# Designing a minibinder for a DUF385 domain-containing protein

The target is a DUF385 domain-containing protein from a Gammaproteobacteria bacterium.

Target sequence: MALLVVVGGGLASLRLLGYEPSDQRPGLWLTGDRVTEPVTDWAFTEDHLEIFVQTRTPYLIPHSVTTYCAFYEGDLYLFSAYYQGGVFPEERGWNRNVMRDPRVRLKIGDRLFDQTVSHVTDPETRDVVHANAVAKYSQWTSPGLENVHILLVGG

Starting binder sequence: SFLSSMSEEIFEDMIYYLLYFFLIALGFDFDDDRDRRDRRDRADFDNVDIDMPGVKRFIDRLLQ

In silico complex, binder last:
């Protein structure tokens, strides 16, 4: 009983206070100002370089990561770069999570956006979105389009 | 139905996941995380990922 109360209290505190990704380590719950209105234009994201993505695990404790994002024609895209190669979604825990359950919470600045994501497979879309990301992140060395996996924020 | 479908394996994975964060808070530095930090040039998009099988192996060795 006492152990469960301590663990439950600790988890509740982490949910209330948040635990963001940092120092190239993942996080848990993201906190911030929740935006409940639909987003019709993600252009404002051009001012944000690193964002956080909270994904769902098979249990109640979330998994959040830092990622880059790019805007193209009203839409927001997220990236996962497989510098070691491999097969999507296997090389990233957060990729496996979103392919199982596409519901995510994005933290952009101090705001939270509850969205879904989908894997972008259209070659023309991948080309143009990848080019936008390369332009946005001038110090970024892409592992090549075949090793960059792209998720559309939609919903 | 979600809670009723949680298998013993999923519950065990949750416990290891929580132990990972607890050990990080205590100052432990996992070899896989350190290798990513040291190898990570400024151009790598994904700053973070967890290899849960590797984390389980490390924790099992530590708790022996």
């Amino acid at each position: 009983m006492a152990l469960l109360v301590v663990v439950g209290g600790g988890l509740a505190s982490l949910r209330l206070l948040g635990y963001e990704p940092s120092d190239q380590r993942p996080g848990l719950w993201l906190t911030g100002d929740r935006v409940t209105e639909p987003v019709t234009d993600w252009a404002f994201t051009e001012d944000h370089l690193e964002i956080f993505v909270q994904t769902r695990t098979p249990y109640l404790i979330p998994h959040s990561v830092t990622t880059y994002c790019a805007f193209y024609e009203g839409d927001l895209y997220l990236f996962s770069a497989y510098y070691q190669g491999g097969v999507f979604p296997e090389e990233r825990g957060w990729n496996r999570n979103v392919m199982r359950d596409p519901r995510v919470r994005l933290k952009i600045g101090d705001r939270l956006f509850d969205q879904t994501v989908s894997h972008v497979t259209d070659p023309e879309t991948r080309d143009v979105v990848h080019a936008n990301a390369v332009a946005k992140y001038s110090q970024w060395t892409s592992p090549g389009l075949e090793n960059v996996h792209i998720l559309l924020v939609g919903g | 139905s979600f809670l009723s479908s949680m298998s013993e394996e999923i519950f065990e994975d949750m416990i290891y996941y929580l132990l990972y964060f607890f050990l990080i808070a205590l100052g432990f530095d996992f070899d896989d995380d350190r290798d990513r930090r040291d190898r990570r040039d400024r151009a790598d998009f994904d700053n973070v990922d967890i290899d849960m099988p590797g984390v389980k192996r490390f924790i099992d060795r530590l708790l022996q």

Every structure and every effect on binding described here is computed, and none has been measured.

## Trial 1

The first swap puts glutamate in place of Asp33, a residue in the binder's second helix that only grazes target Arg25. Predicted affinity rises, and this variant becomes the parent sequence, the design on which new swaps are made and judged.

Glu33 has no lasting contact with the target, so the benefit may be indirect. Binder Arg39 gains a hydrogen bond to target Gln24, while binder Arg36 replaces Arg37 near the like-charged target Arg25.

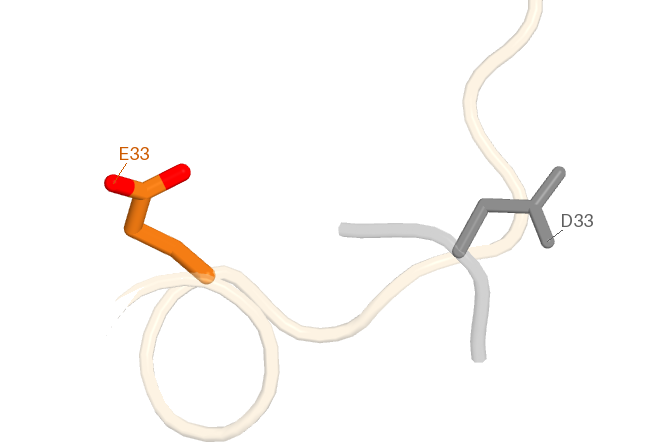
Glutamate (orange) in place of Asp33 (gray), with the old binder laid onto the new pose; target residues, blue in close-ups, are too distant to appear here. Only one of the repeated predictions is pictured each time, with dashes for its possible hydrogen bonds; the text counts only contacts that most of the models share.

## Trial 2

Leucine goes in place of Phe21, whose ring extends from the first helix to rest against target Tyr19, Pro26, Gly27 and Leu28. Predicted affinity falls sharply, and the swap is dropped.

No reliable pose emerges, so new contacts cannot be assigned. Leucine is hydrophobic but branched, which suggests that this patch needs the flat face of a ring.

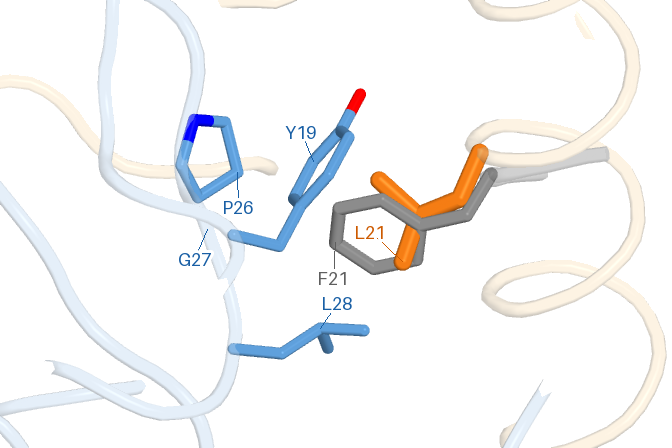
Leucine in place of Phe21, with target Tyr19, Pro26, Gly27 and Leu28.

## Trial 3

Asparagine in place of Asp29 neutralizes a binder loop residue that forms a salt bridge with target Arg25. The variant underperforms in silico by a wide margin, so Asp29 stays.

The binder can no longer be placed with confidence. Since the two side chains are nearly the same size, the missing charge is the likely cause.

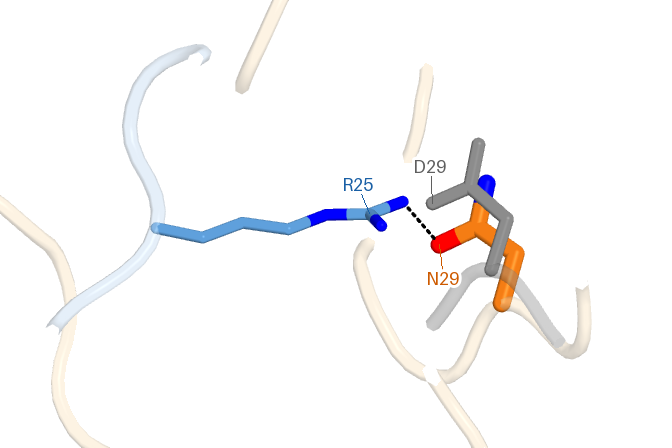
Asparagine in place of Asp29, with target Arg25.

## Trial 4

Tyrosine in place of Phe21 adds a hydroxyl to the ring lying against target Tyr19, Pro26, Gly27 and Leu28. There is a large fall in predicted affinity, and the parent sequence stands.

Again the pose is too uncertain to interpret. Evidently a ring is not sufficient, and the hydroxyl may lack room or a hydrogen-bond partner.

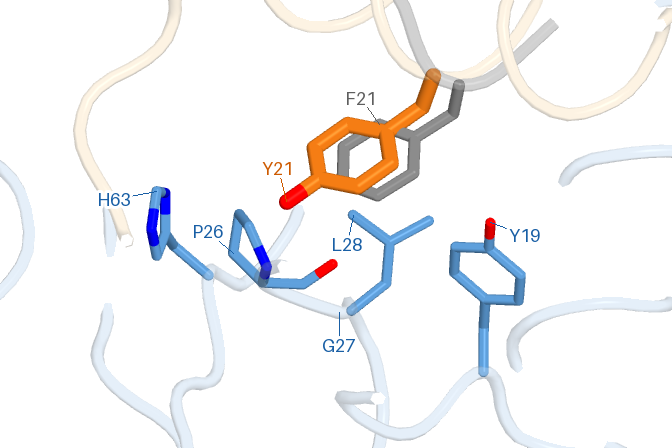
Tyrosine in place of Phe21, with target Tyr19, Pro26, Gly27, Leu28 and His63.

## Trial 5

This trial puts asparagine in place of Asp46, in the loop after the binder's second helix. On the target, the aspartate forms a salt bridge with Arg92 and hydrogen bonds with Ser80, Trp94 and the Ala81 backbone. Predicted affinity falls, and Asp46 is retained.

Asn46 bonds instead to target Thr67 and the Phe79 backbone. These neutral contacts probably cannot make up for the network around the carboxylate.

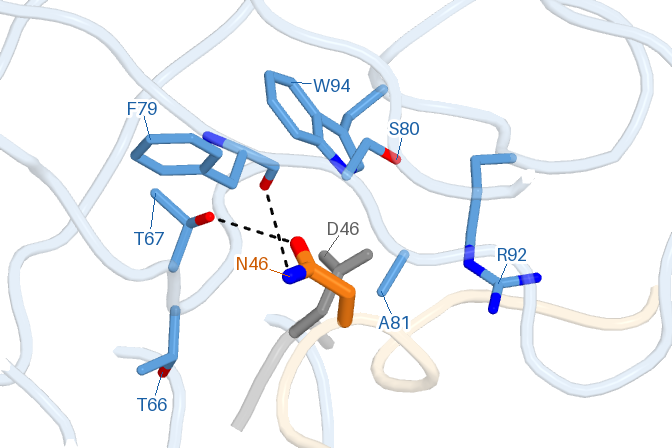
Asparagine in place of Asp46, with target residues including Thr67, Phe79, Ser80, Arg92 and Trp94.

## Trial 6

Histidine in place of Phe21 presents a smaller, more polar ring to target Tyr19, Pro26, Gly27 and Leu28. The variant outperforms the parent sequence in silico, and His21 is carried forward.

The pose shifts, with His21 still touching target Tyr19 and Leu28. Binder Tyr17 gains a hydrogen bond to the target's Gly27 backbone, although binder Asp29 loses its salt bridge. Taken with leucine and tyrosine, this suggests a preference for a flat ring no larger than phenylalanine's.

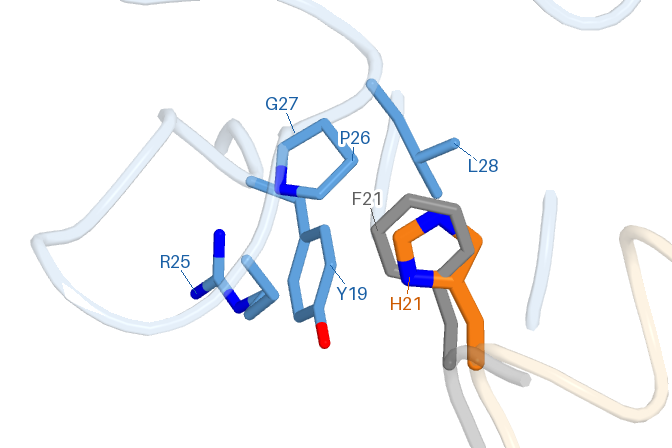
Histidine in place of Phe21, with target Tyr19, Arg25, Pro26, Gly27 and Leu28.

## Trial 7

Next comes isoleucine in place of Asp46, which in the shifted pose simply leans on target Tyr83. Predicted affinity is about level, and the swap is not adopted.

Ile46 meets target Tyr68, Phe79 and Ala81, while binder Phe45 loses its contact with that same Tyr68. With no polar network to lose here, the swap may just trade one set of packing contacts for another.

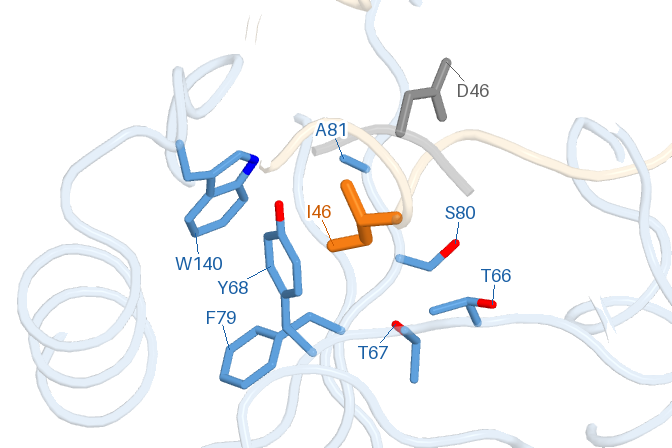
Isoleucine in place of Asp46, with target residues including Tyr68, Phe79 and Ala81.

## Trial 8

Leucine goes in place of Phe45, a binder loop residue that touches target Tyr68. The variant roughly matches the parent sequence in silico, so Phe45 remains.

Leu45 sits among target Tyr68, Phe79, Tyr137 and Trp140, and its backbone hydrogen-bonds to target Tyr83. This aromatic region seems to accept either hydrophobic side chain, and the added contacts bring no clear advantage.

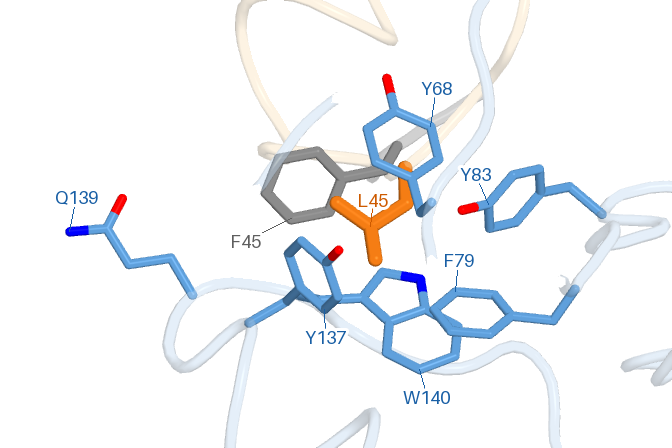
Leucine in place of Phe45, with target Tyr68, Phe79, Tyr83, Tyr137, Gln139 and Trp140.

## Trial 9

Glutamate in place of Asp44 lengthens an acidic loop residue lying against target Trp140. The result underperforms in silico and is set aside.

Glu44 touches target Tyr83 instead, and binder Arg42 loses its contact with that ring. The extra methylene may disturb how the loop sits, at a cost that the restored salt bridge from binder Asp29 to target Arg25 does not repay.

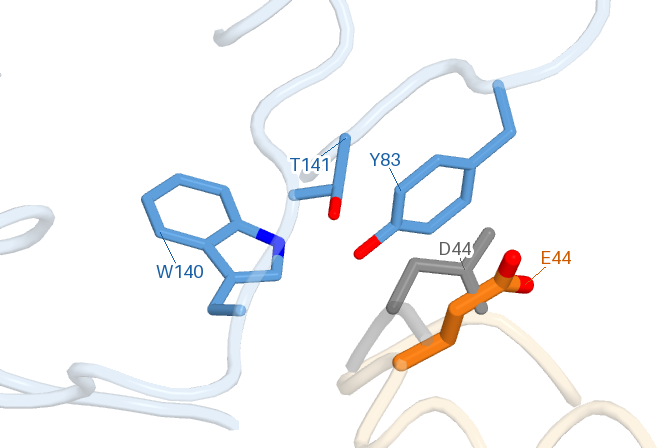
Glutamate in place of Asp44, with target Tyr83, Trp140 and Thr141.

## Trial 10

Aspartate in place of Asn47 adds a charge to a loop residue that only brushes target Val65, Thr66, Arg92 and Trp94. Predicted affinity falls, leaving the parent sequence unchanged.

Asp47 forms a salt bridge with target Arg92 and hydrogen bonds with target Ser80, Trp94 and the Ala81 backbone. These look favorable and do not explain the fall. The cost may lie elsewhere, as binder Tyr20 leaves target Pro26 and binder Asp49 leaves target Val65.

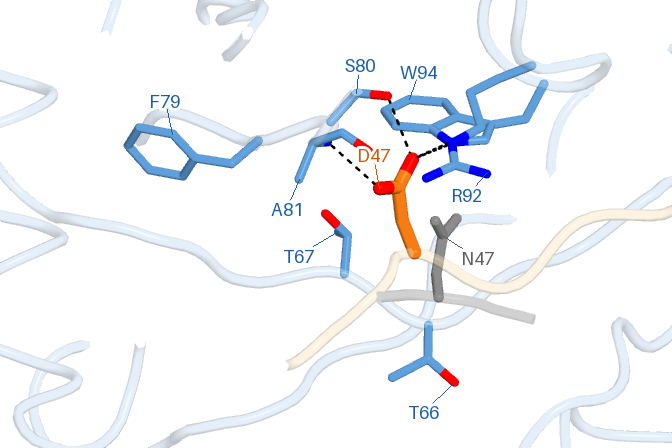
Aspartate in place of Asn47, with target residues including Thr67, Ser80, Ala81, Arg92 and Trp94.

## Trial 11

In the first helix, threonine goes in place of Ile24, which rests against target Arg25. Predicted affinity rises, and Thr24 joins the parent sequence.

Thr24 still touches that arginine, which now forms salt bridges with binder Asp29 and Asp31. A smaller, more polar neighbor plausibly gives the two acids better access. The gain comes even though binder Asp49 loses contacts with target His63, Val65 and Trp94.

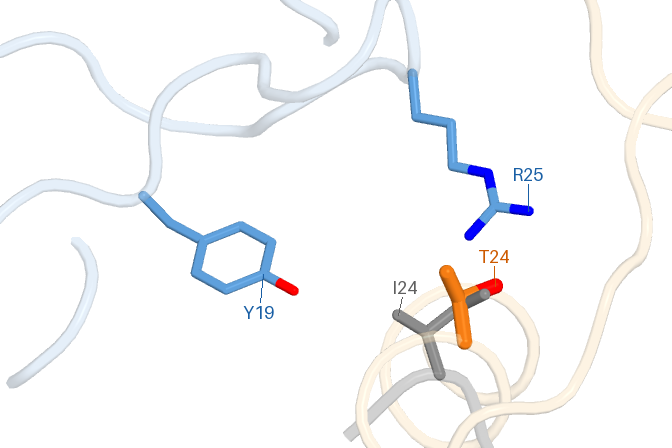
Threonine in place of Ile24, with target Tyr19 and Arg25.

## Trial 12

The second helix receives asparagine in place of Arg34, the salt-bridge partner of target Glu91. In silico the variant underperforms, so Arg34 is kept.

Asn34 hydrogen-bonds to the backbone of target Gln24, the binder shifts, and its Asp29 and Asp31 both release target Arg25. The arginine's bridge may help hold a pose in which those other bridges can form.

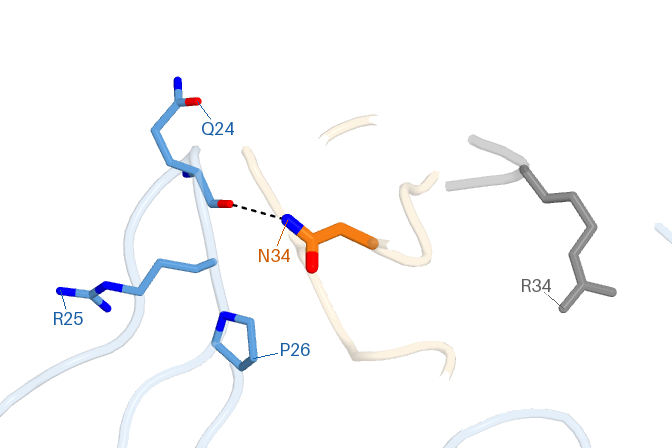
Asparagine in place of Arg34, with the old binder laid onto the new pose, beside target Gln24, Arg25 and Pro26.

## Trial 13

Leucine in place of Ala43 enlarges a loop residue in contact with target Trp140. Predicted affinity holds about steady, and the parent sequence keeps alanine.

Leu43 reaches target Tyr68 and Tyr137, and binder Asp35 gains hydrogen bonds to the backbone of target Tyr83 and Gln84. However, binder Arg34 loses its bridge to target Glu91, so the gains and the loss may cancel.

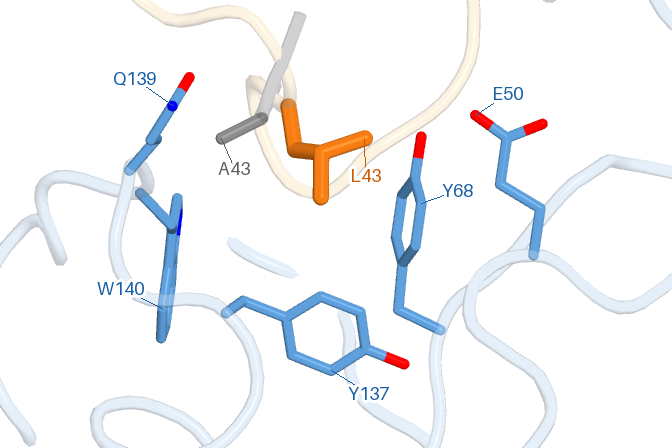
Leucine in place of Ala43, with target Glu50, Tyr68, Tyr137, Gln139 and Trp140.

## Trial 14

Tyrosine in place of Arg34 exchanges the positive partner of target Glu91 for a neutral ring. Predicted affinity falls, and the swap is discarded.

Tyr34 finds no stable contact. Salt bridges also vanish from binder Asp29 and Asp31 to target Arg25, and from binder Asp35 to target Arg92. As with asparagine, removing the arginine appears to unsettle a wider network of charges.

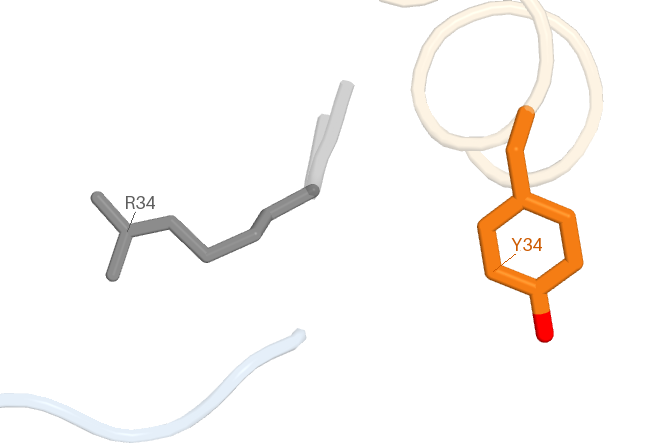
Tyrosine in place of Arg34, with the old binder laid onto the new pose and no target residue near enough to draw.

## Trial 15

Aspartate in place of Asn47 is tried on the current parent sequence, where the asparagine touches target Val65 and bonds through its backbone to target Arg92. The variant outperforms in silico, and Asp47 is carried forward.

Asp47 keeps those contacts and adds a salt bridge to target Arg92, a hydrogen bond to target Trp94 and backbone pairing with target Thr66. Binder Phe45 likewise pairs its backbone with target Thr67. Only Thr24 distinguishes this background from that of trial 10, so it probably favors a pose in which the new charge is useful.

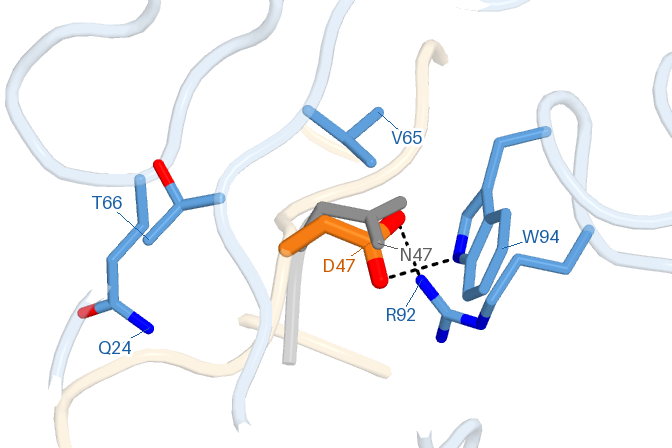
Aspartate in place of Asn47, with target Gln24, Val65, Thr66, Arg92 and Trp94.

## Trial 16

Isoleucine again goes in place of Asp46. On the target, this aspartate now touches Tyr68, hydrogen-bonds to Tyr83 and uses its backbone to bond to Gln24. Predicted affinity falls, so Asp46 stays.

Ile46 lies along target Thr66, Thr67 and Tyr68, while binder Phe45 loses its backbone pairing and its contacts with target Leu49 and Glu50. Together with trials 5 and 7, this suggests that Asp46 matters when the pose gives it polar partners.

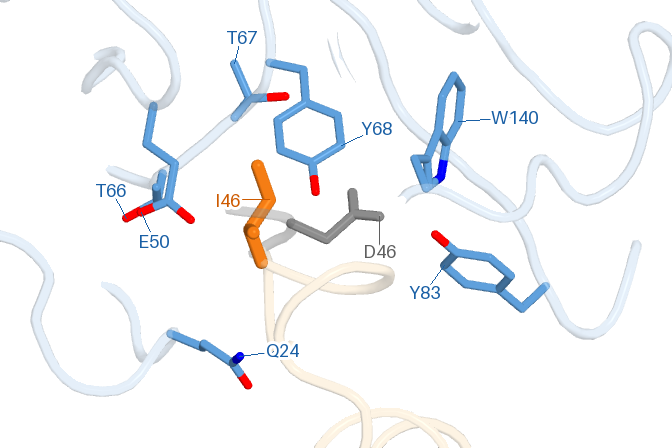
Isoleucine in place of Asp46, with target residues including Gln24, Thr66, Thr67, Tyr68 and Tyr83.

## Trial 17

Near the start of the first helix, glutamate goes in place of Ser4, which has no persistent contact with the target. Predicted affinity is essentially unchanged, and serine is retained.

Glu4 finds no partner either, probably because this position lies outside the interface.

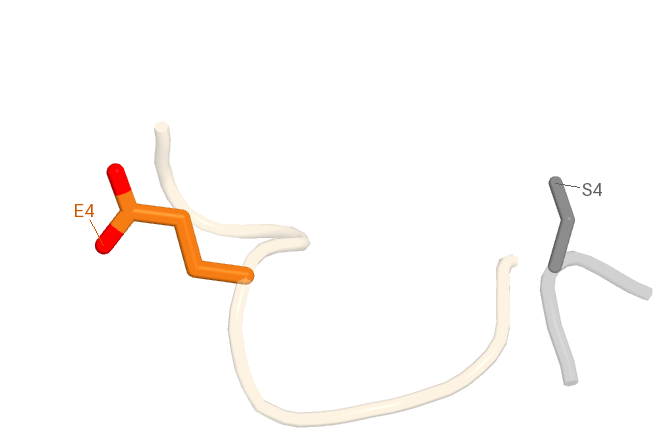
Glutamate in place of Ser4, with the old binder laid onto the new pose and no target residue close enough to show.

## Trial 18

Histidine goes in place of Tyr17 in the first helix. The tyrosine nestles among target Leu28, Tyr59, Ile61 and His63, hydrogen-bonding to that histidine and to the backbone of target Gly27 and Pro62. The swap underperforms in silico and is not kept.

His17 touches only target Tyr59 and His63, with a hydrogen bond to the former. It is probably too short to fill the site and reach the backbone groups.

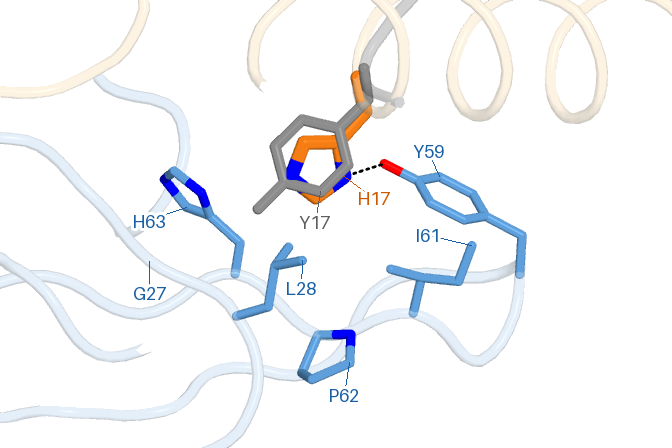
Histidine in place of Tyr17, with target Gly27, Leu28, Tyr59, Ile61, Pro62 and His63.

## Trial 19

Tyrosine goes in place of Phe45, which contacts target Leu49, Glu50 and Tyr137 and pairs its backbone with target Thr67. Predicted affinity falls steeply, and Phe45 is retained.

The pose shifts, leaving Tyr45 against only target Gln24, and binder Asp46 loses its hydrogen bonds to target Gln24 and Tyr83. Leucine was tolerated in an earlier parent sequence, so the hydroxyl's polarity or added length is the likely problem.

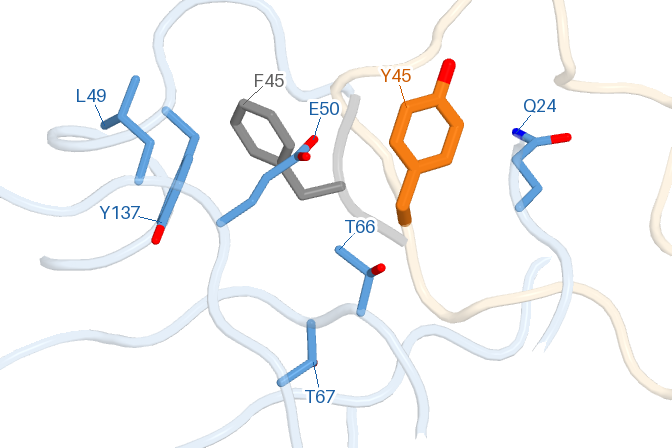
Tyrosine in place of Phe45, with target Gln24, Leu49, Glu50, Thr66, Thr67 and Tyr137.

## What this target wants from a binder

The best design comes from trial 15 and carries His21, Thr24, Glu33 and Asp47. It far outperforms the starting binder in silico, and its interface is predicted with confidence.

Final binder sequence: SFLSSMSEEIFEDMIYYLLYHFLTALGFDFDDERDRRDRRDRADFDDVDIDMPGVKRFIDRLLQ

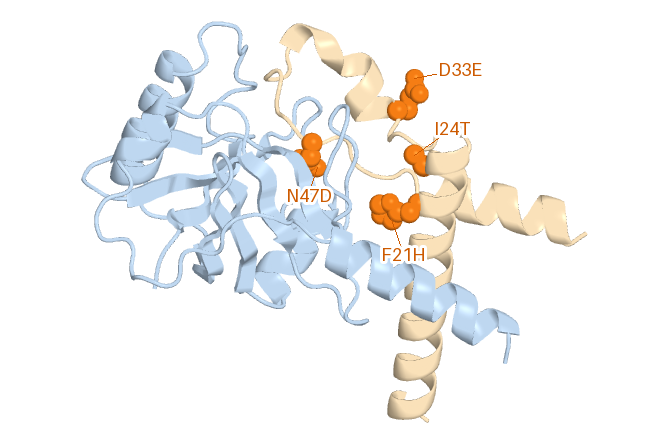
The whole final complex, with the target pale blue, the binder pale orange and the side chains that differ from the start shown as orange spheres.

On the binder's first helix, the predictions favor tyrosine at 17, which combines packing with hydrogen bonds around target His63. They favor a compact ring at 21, with histidine the best of those tried against target Tyr19 and Leu28, and the small, polar threonine at 24. Binder Ile10, Met14 and Leu18 cover the patch formed by target Pro58, Tyr59 and Ile61, though no swap tests them.

In the middle of the binder, the predictions favor complementary charges: an acid at 29, accompanied by Asp31, for target Arg25, and arginine at 34 for target Glu91. Glutamate is preferred to aspartate at 33, apparently for indirect reasons.

In the following loop, they favor a nonpolar side chain at 45 and aspartates at 44, 46 and 47. The last of these engages target Arg92 and Trp94, but helps only once binder Thr24 is present.

The predictions argue against tyrosine at binder positions 21 and 45, leucine at 21, histidine at 17 and a longer acid at 44. They also disfavor removing the charge at 29, 34 or 46 while those residues have polar partners on the target.